# Editing a minibinder against a BppU N-terminal domain-containing protein

The target was the BppU N-terminal domain-containing protein from Sphingobium jiangsuense.

Target sequence: MRTERMDIRVYRNADYCEDWQLNDNIGAPIDLTGCTLDLKIRANAGQGSIVAAATIDLHDPENGIFTVTIDGASLSSVAGAGEIIRLAYDLRVTYPDGIQAIPVAGHIILTPGVTY

Starting binder: SDPIIEALKKGDYKLFWALLKERAKEAEEKGEKAKKEMSEFYKEIYKEMKENGVSKELISEFLNYVITPTPR

Predicted starting complex, target first:
Amino acid sequence: MRTERMDIRVYRNADYCEDWQLNDNIGAPIDLTGCTLDLKIRANAGQGSIVAAATIDLHDPENGIFTVTIDGASLSSVAGAGEIIRLAYDLRVTYPDGIQAIPVAGHIILTPGVTY
Amino acid sequence: SDPIIEALKKGDYKLFWALLKERAKEAEEKGEKAKKEMSEFYKEIYKEMKENGVSKELISEFLNYVITPTPR
Repeated sequence: MRTERMDIRVYRNADYCEDWQLNDNIGAPIDLTGCTLDLKIRANAGQGSIVAAATIDLHDPENGIFTVTIDGASLSSVAGAGEIIRLAYDLRVTYPDGIQAIPVAGHIILTPGVTY
Repeated sequence: SDPIIEALKKGDYKLFWALLKERAKEAEEKGEKAKKEMSEFYKEIYKEMKENGVSKELISEFLNYVITPTPR
């Protein structure tokens, strides 16, 4: 299995903010020095406009650690406010030489909030 | 010479993948020294792919195989 499938739960009335780490499949951290990381969210994979993009802070590149932030408000335009909505996303890593990989993909599970 | 690197240079990608996955499995079973050696070997494979003009598609496939997120 090449690309890891991972779903992210995001509440419309809150923010998602978590540290992620990329390792090799033997457990050693990946050195992301000089890499660019992008996480984009669309209604469906490969089609349509970008619904939102995560803010990525690569604060510890040598250890492959970065913060992924998805503001709930950035997803406010998504229809179905009272429903659980699945949005497609992936993480793209671009190496300094331009080689690109998609190590992580899945769905944003956009969940309606109560406190607002 | 390393049979995995030789398979890569010959363009025998079926053999390359088979041997690579087998060695990774063995490294997981043998312990920390073998794991460290395997992690360094992944870096060597990446270098060899670039030096031998391996397609971007295969290099990307290799990286997708190697890179995993830490479960949360």

All structures and effects on binding described here are a model's predictions, and none was measured.

## I59Q

The first edit, I59Q in the binder's fourth helix, was expected to reduce affinity. I59 lay against target I99, and glutamine kept that contact. Presumably a polar amide was a poorer partner for this hydrocarbon side chain. The starting design remained the baseline.

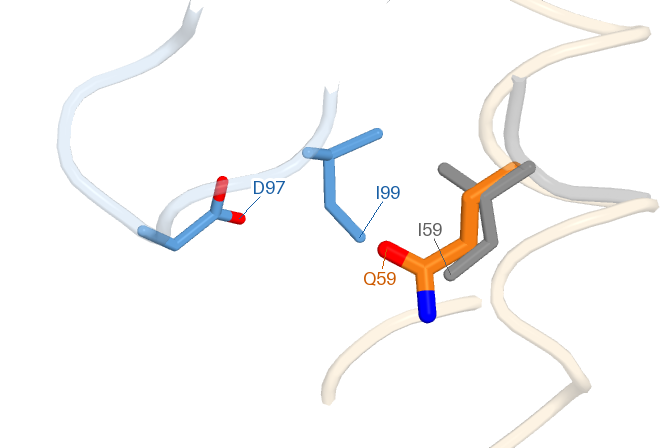
I59Q near target D97 and I99, with the old side chain in gray, the new one in orange and target residues in blue. Throughout, dashed lines are the polar contacts of just the one model drawn; only those that persist from model to model count as bonds in the text.

## Y46F

Y46F, in the third helix, was predicted to be harmless but no help. Removing the hydroxyl cost a hydrogen bond to target D97, while the ring now rested on target Y95. Binder K50 also gained a contact with target I99 as binder K56 lost one. These exchanges may have balanced out, and Y46 stayed.

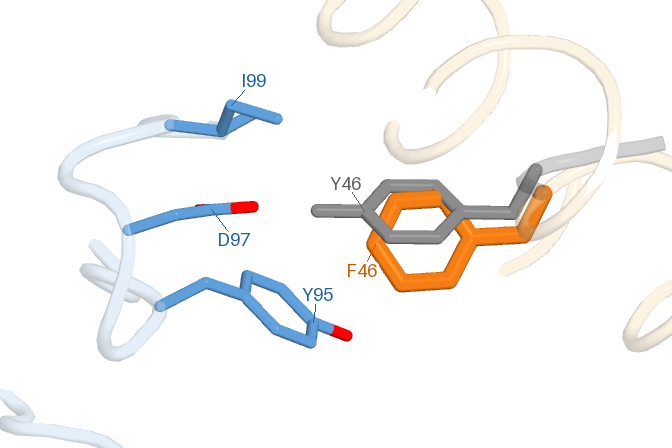
Y46F beside target Y95, D97 and I99.

## I67N

I67N, in the binder's strand, brought a large predicted loss and was discarded. Isoleucine had nestled among target L22, I30, Y95 and P103. With asparagine, the model could not place the binder reliably, so there were no new contacts to read. The likely trouble was an amide in a hydrophobic pocket, where it would shed water with little in return.

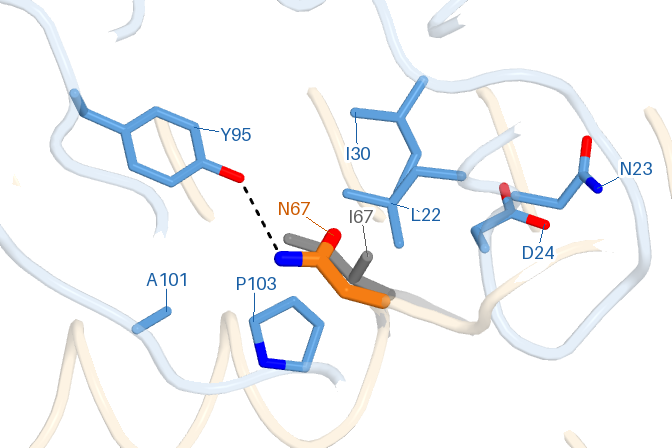
I67N among target L22, N23, D24, I30, Y95, A101 and P103.

## Y42F

Back in the third helix, Y42F was computed to be unfavorable. Both rings lay against target D24, N25 and I26, but only tyrosine made a hydrogen bond to N25. That pointed to a useful role for the hydroxyl, and Y42 was retained.

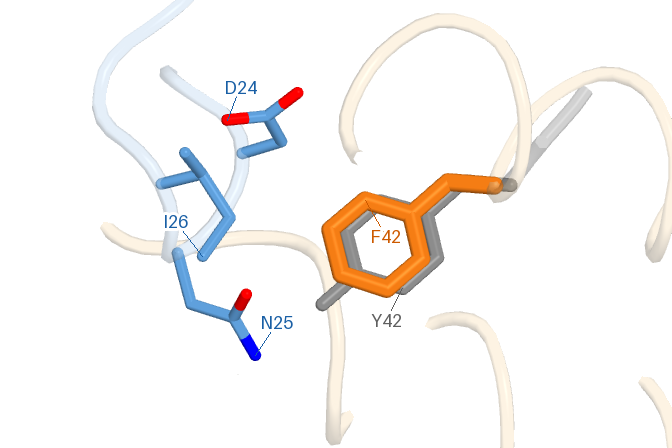
Y42F next to target D24, N25 and I26.

## N64I

For N64I, late in the fourth helix, the predicted effect was strongly negative. Asparagine had touched target I102 and hydrogen-bonded to its backbone. The isoleucine design had no trustworthy bound arrangement and was dropped. A branched, nonpolar side chain may have fitted badly against that polar backbone.

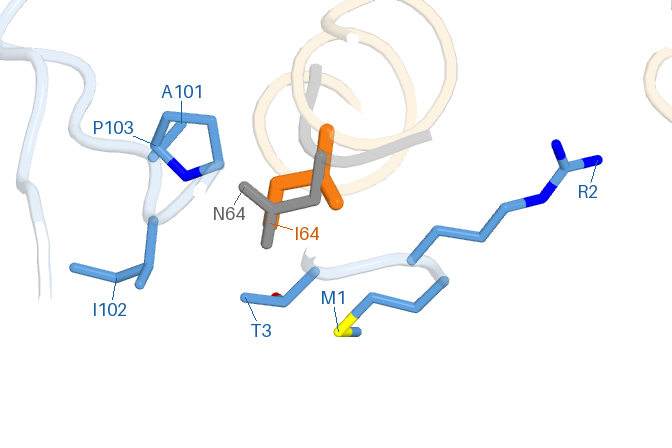
N64I near target M1, R2, T3, A101, I102 and P103.

## R72Q

R72Q, at the binder's C-terminus, left predicted affinity about where it was. Arginine only grazed target E18, D19 and W20, and glutamine grazed E18 and D19. The positive charge seemed to contribute little despite these acidic neighbors, and the baseline stood.

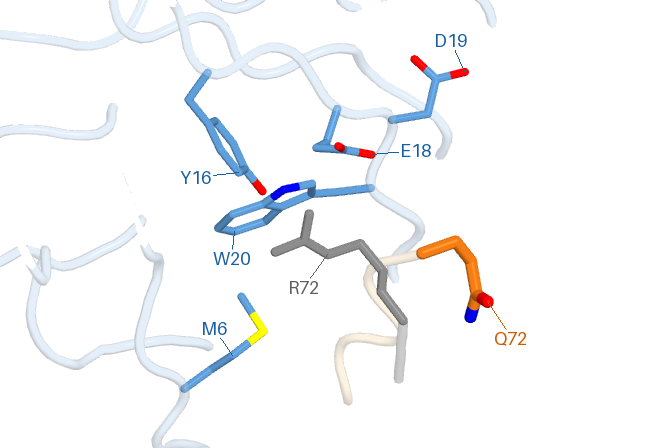
R72Q with target M6, Y16, E18, D19 and W20.

## N64H

N64H was expected to reduce affinity sharply and was rejected. Histidine preserved the hydrogen bond to the backbone of target I102 and touched target M1 and A101 as well as I102. Farther along, however, binder T68 lost a hydrogen bond to the backbone of target N23 and its contact with target N25. Hydrogen bonding at position 64 was apparently not enough, and the ring may have disturbed how the binder sat.

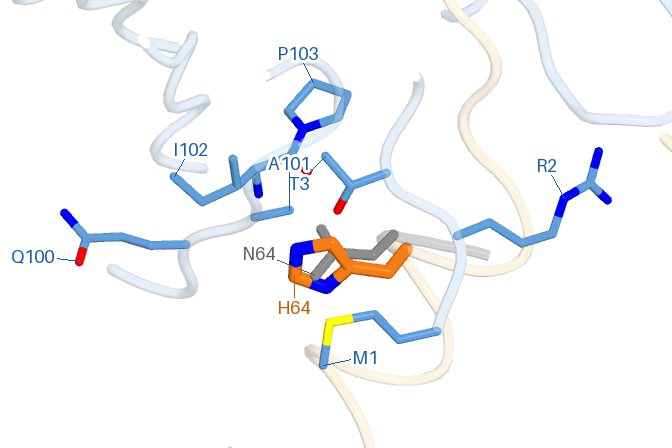
N64H with target M1, R2, T3 and Q100 through P103.

## A24R

A24R, in the second helix, was predicted to be helpful. Alanine had scarcely reached target I26. Arginine lay against target N25 and hydrogen-bonded to both its side chain and its backbone, as a long residue rich in donors can. This probably outweighed the contacts that binder M38 and Y42 lost with target I26. The A24R design became the baseline.

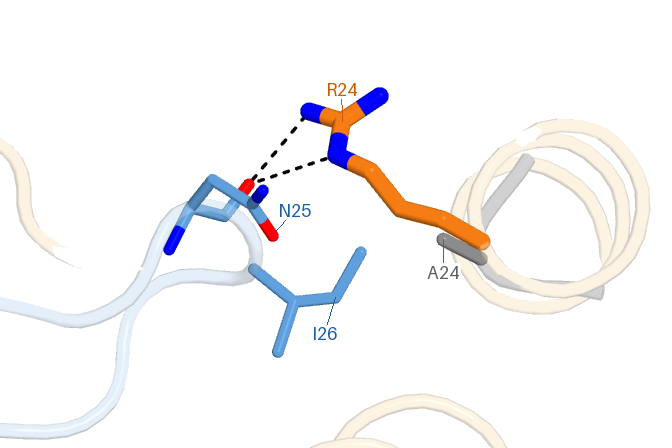
A24R beside target N25 and I26.

## E61M

On this baseline, E61M in the fourth helix made little predicted difference. Glutamate only brushed target R2, and methionine found no consistent partner. The position looked peripheral, and the edit was not kept.

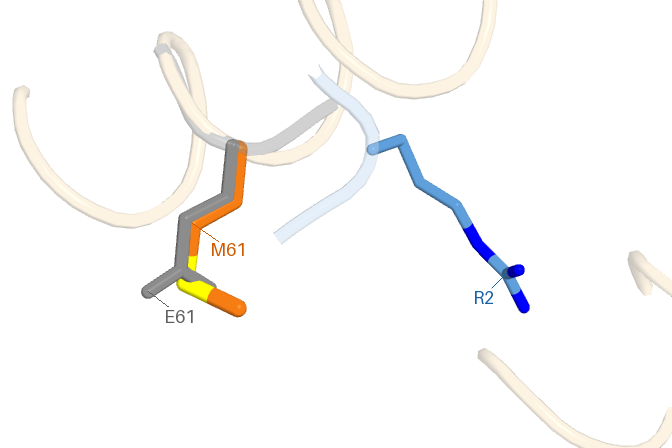
E61M near target R2.

## Y65L

Y65L, also in the fourth helix, gave a predicted loss. Both residues hydrogen-bonded to target N25 through their own backbone, so the contacts did not explain the result. The ring might have helped hold the binder's shape, and Y65 stayed.

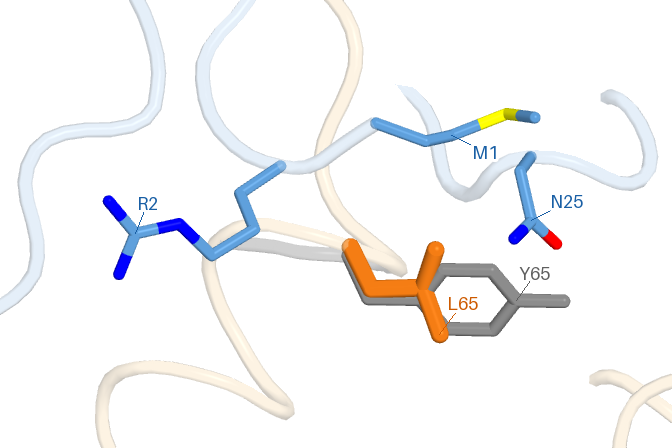
Y65L with target M1, R2 and N25.

## N64F

N64F was computed to be highly unfavorable and was set aside. In this baseline, asparagine touched target R2 and I102 and bonded to the I102 backbone. Phenylalanine left I102 and lay against target M1, R2 and T3, while binder T68 again lost a hydrogen bond to the backbone of target N23. Taken with isoleucine and histidine, this suggested a site needing both the compact shape and the polarity of asparagine.

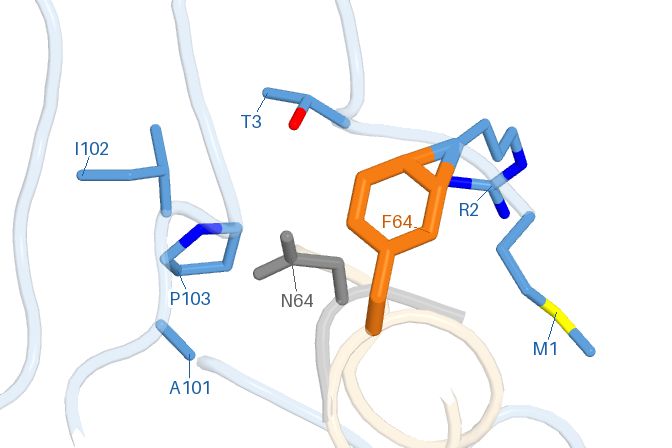
N64F among target M1, R2, T3, A101, I102 and P103.

## R72H

The predicted effect of R72H was neutral. In the A24R baseline, the terminal arginine touched target D19 and shared a backbone-to-backbone hydrogen bond with it. Histidine made no lasting contact, which implied that this attachment mattered little. The baseline was unchanged.

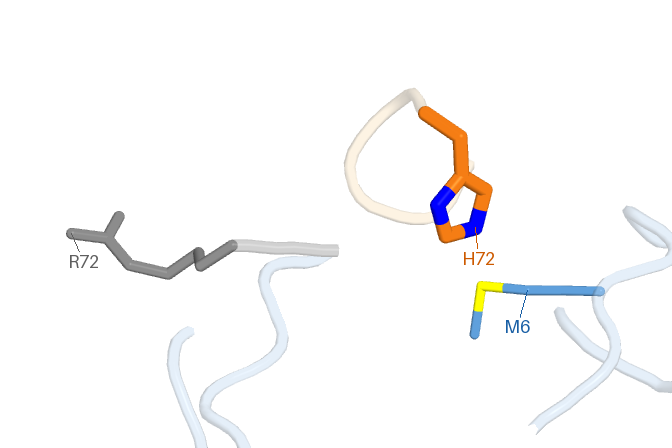
R72H near target M6, with the old binder overlaid on the new pose.

## Y42W

Y42W was predicted to be very harmful, so tyrosine stayed. Tryptophan still touched target D24 and N25 but, like phenylalanine, lacked the hydrogen bond to N25. That shared loss would not explain the steeper decline, which may have come from fitting a bulkier ring into the same space.

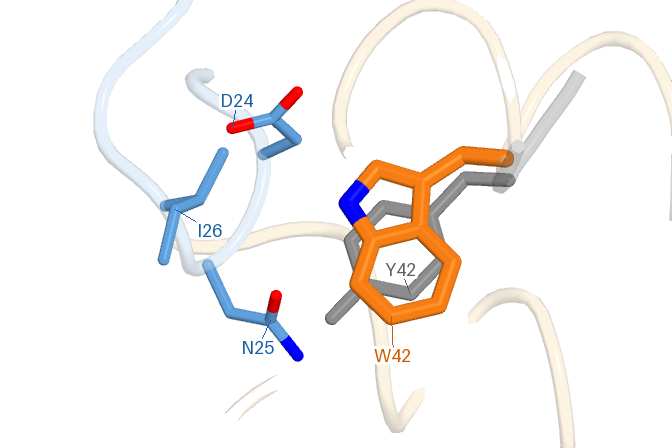
Y42W against target D24, N25 and I26.

## T68V

T68V, in the binder's strand, was expected to enhance affinity. Valine gave up threonine's extra hydrogen bond to the backbone of target N23, but kept the backbone-to-backbone pairing. It also packed against N23 in addition to target N25. Valine has nearly the shape of threonine and favors strands, so it plausibly preserved the geometry while improving packing.

The extra bond thus looked dispensable, and its loss alone was unlikely to explain N64H or N64F. T68V joined A24R in the baseline.

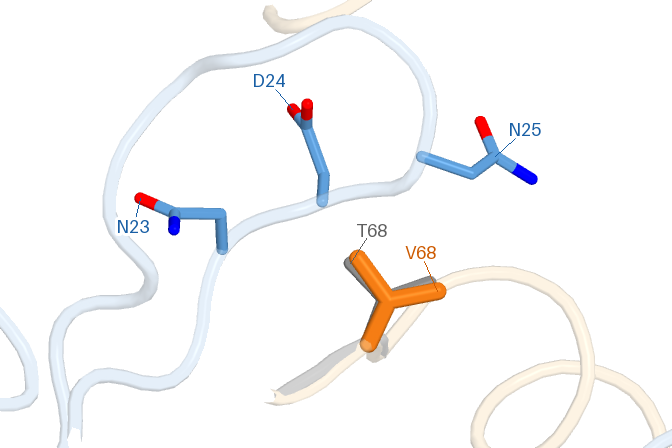
T68V alongside target N23, D24 and N25.

## R72Q

Tried on this new baseline, R72Q was again computed to be neutral. Arginine's contact and backbone bond with target D19 gave way to glancing contacts with target E18, D19 and Q21, while binder V68 picked up target E4. The changes seemed to have little net value, and the edit was not adopted.

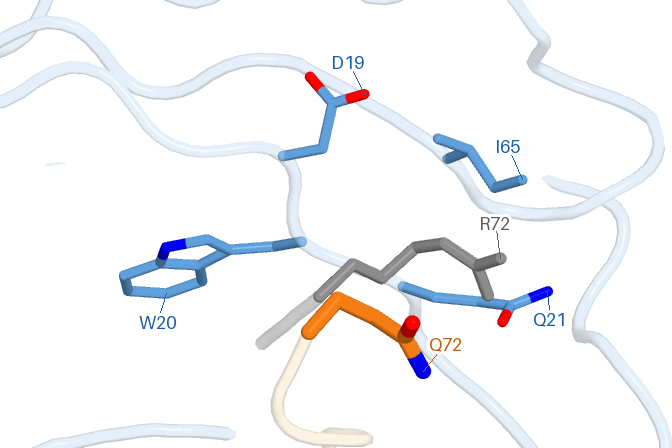
R72Q near target D19, W20, Q21 and I65.

## R72K

R72K produced neither a clear predicted gain nor a loss. Lysine kept the positive charge but lost the backbone bond to target D19, merely skimming target E18, D19 and W20. This fitted the picture of a loosely held chain end, and arginine remained.

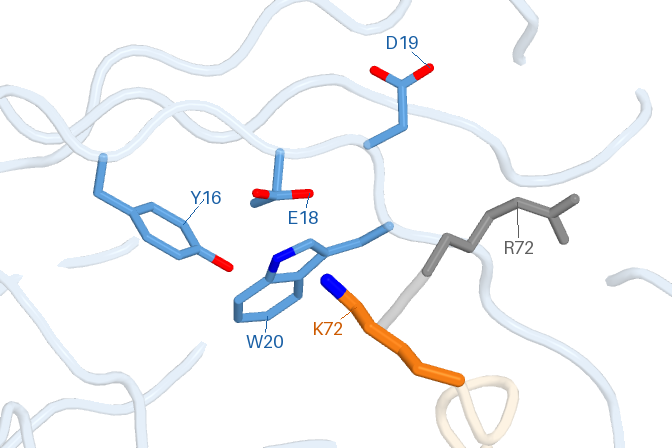
R72K with target Y16, E18, D19 and W20, with the old binder overlaid on the new pose.

## R72T

R72T was likewise predicted to be harmless, without benefit. In place of arginine's packing and backbone pairing with target D19, threonine made a side-chain hydrogen bond to that residue's backbone. Neither length nor charge appeared important here, and the baseline held.

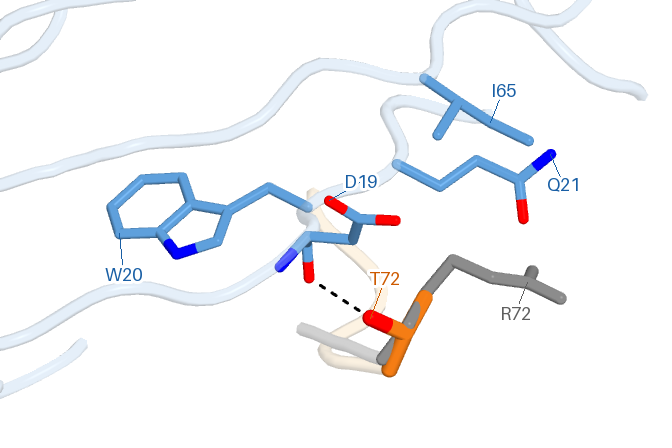
R72T beside target D19, W20, Q21 and I65.

## What the predictions favor

The best design carried A24R+T68V. It was predicted to bind far better than the start, with a confidently modelled interface.

Final binder: SDPIIEALKKGDYKLFWALLKERRKEAEEKGEKAKKEMSEFYKEIYKEMKENGVSKELISEFLNYVIVPTPR

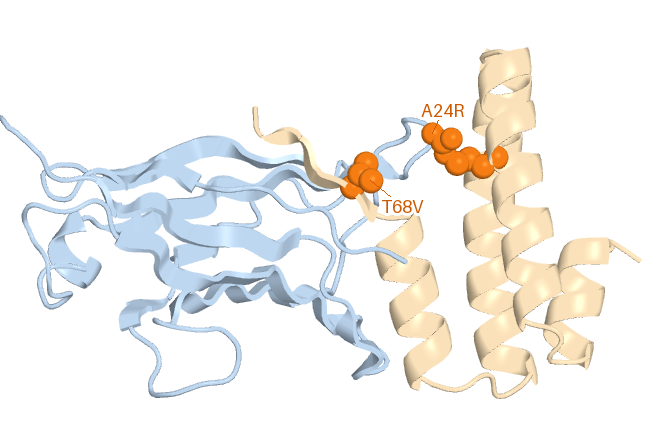
The final complex, with the target in pale blue, the binder in pale orange and side chains that differ from the start as orange spheres.

For this target, the predictions favored a binder strand paired along the backbone of target Q21 and N23, with neighboring backbone bonds to target N25. On that strand, they favored hydrophobic I67 against target L22, I30 and P103, and valine over threonine at binder position 68.

From the helices, they favored hydrogen-bonding side chains that could reach target N25, namely binder R24 and Y42. Compact, polar N64 suited the backbone of target I102, and nonpolar I59 suited target I99. Binder Y65 was preferred to leucine for reasons that remained unclear.

The edits to avoid, by these predictions, were polar amides at binder positions 59 and 67, rings or isoleucine at 64, and phenylalanine or especially tryptophan at 42. Binder positions 46, 61 and 72 tolerated the replacements tried, but offered no predicted gain.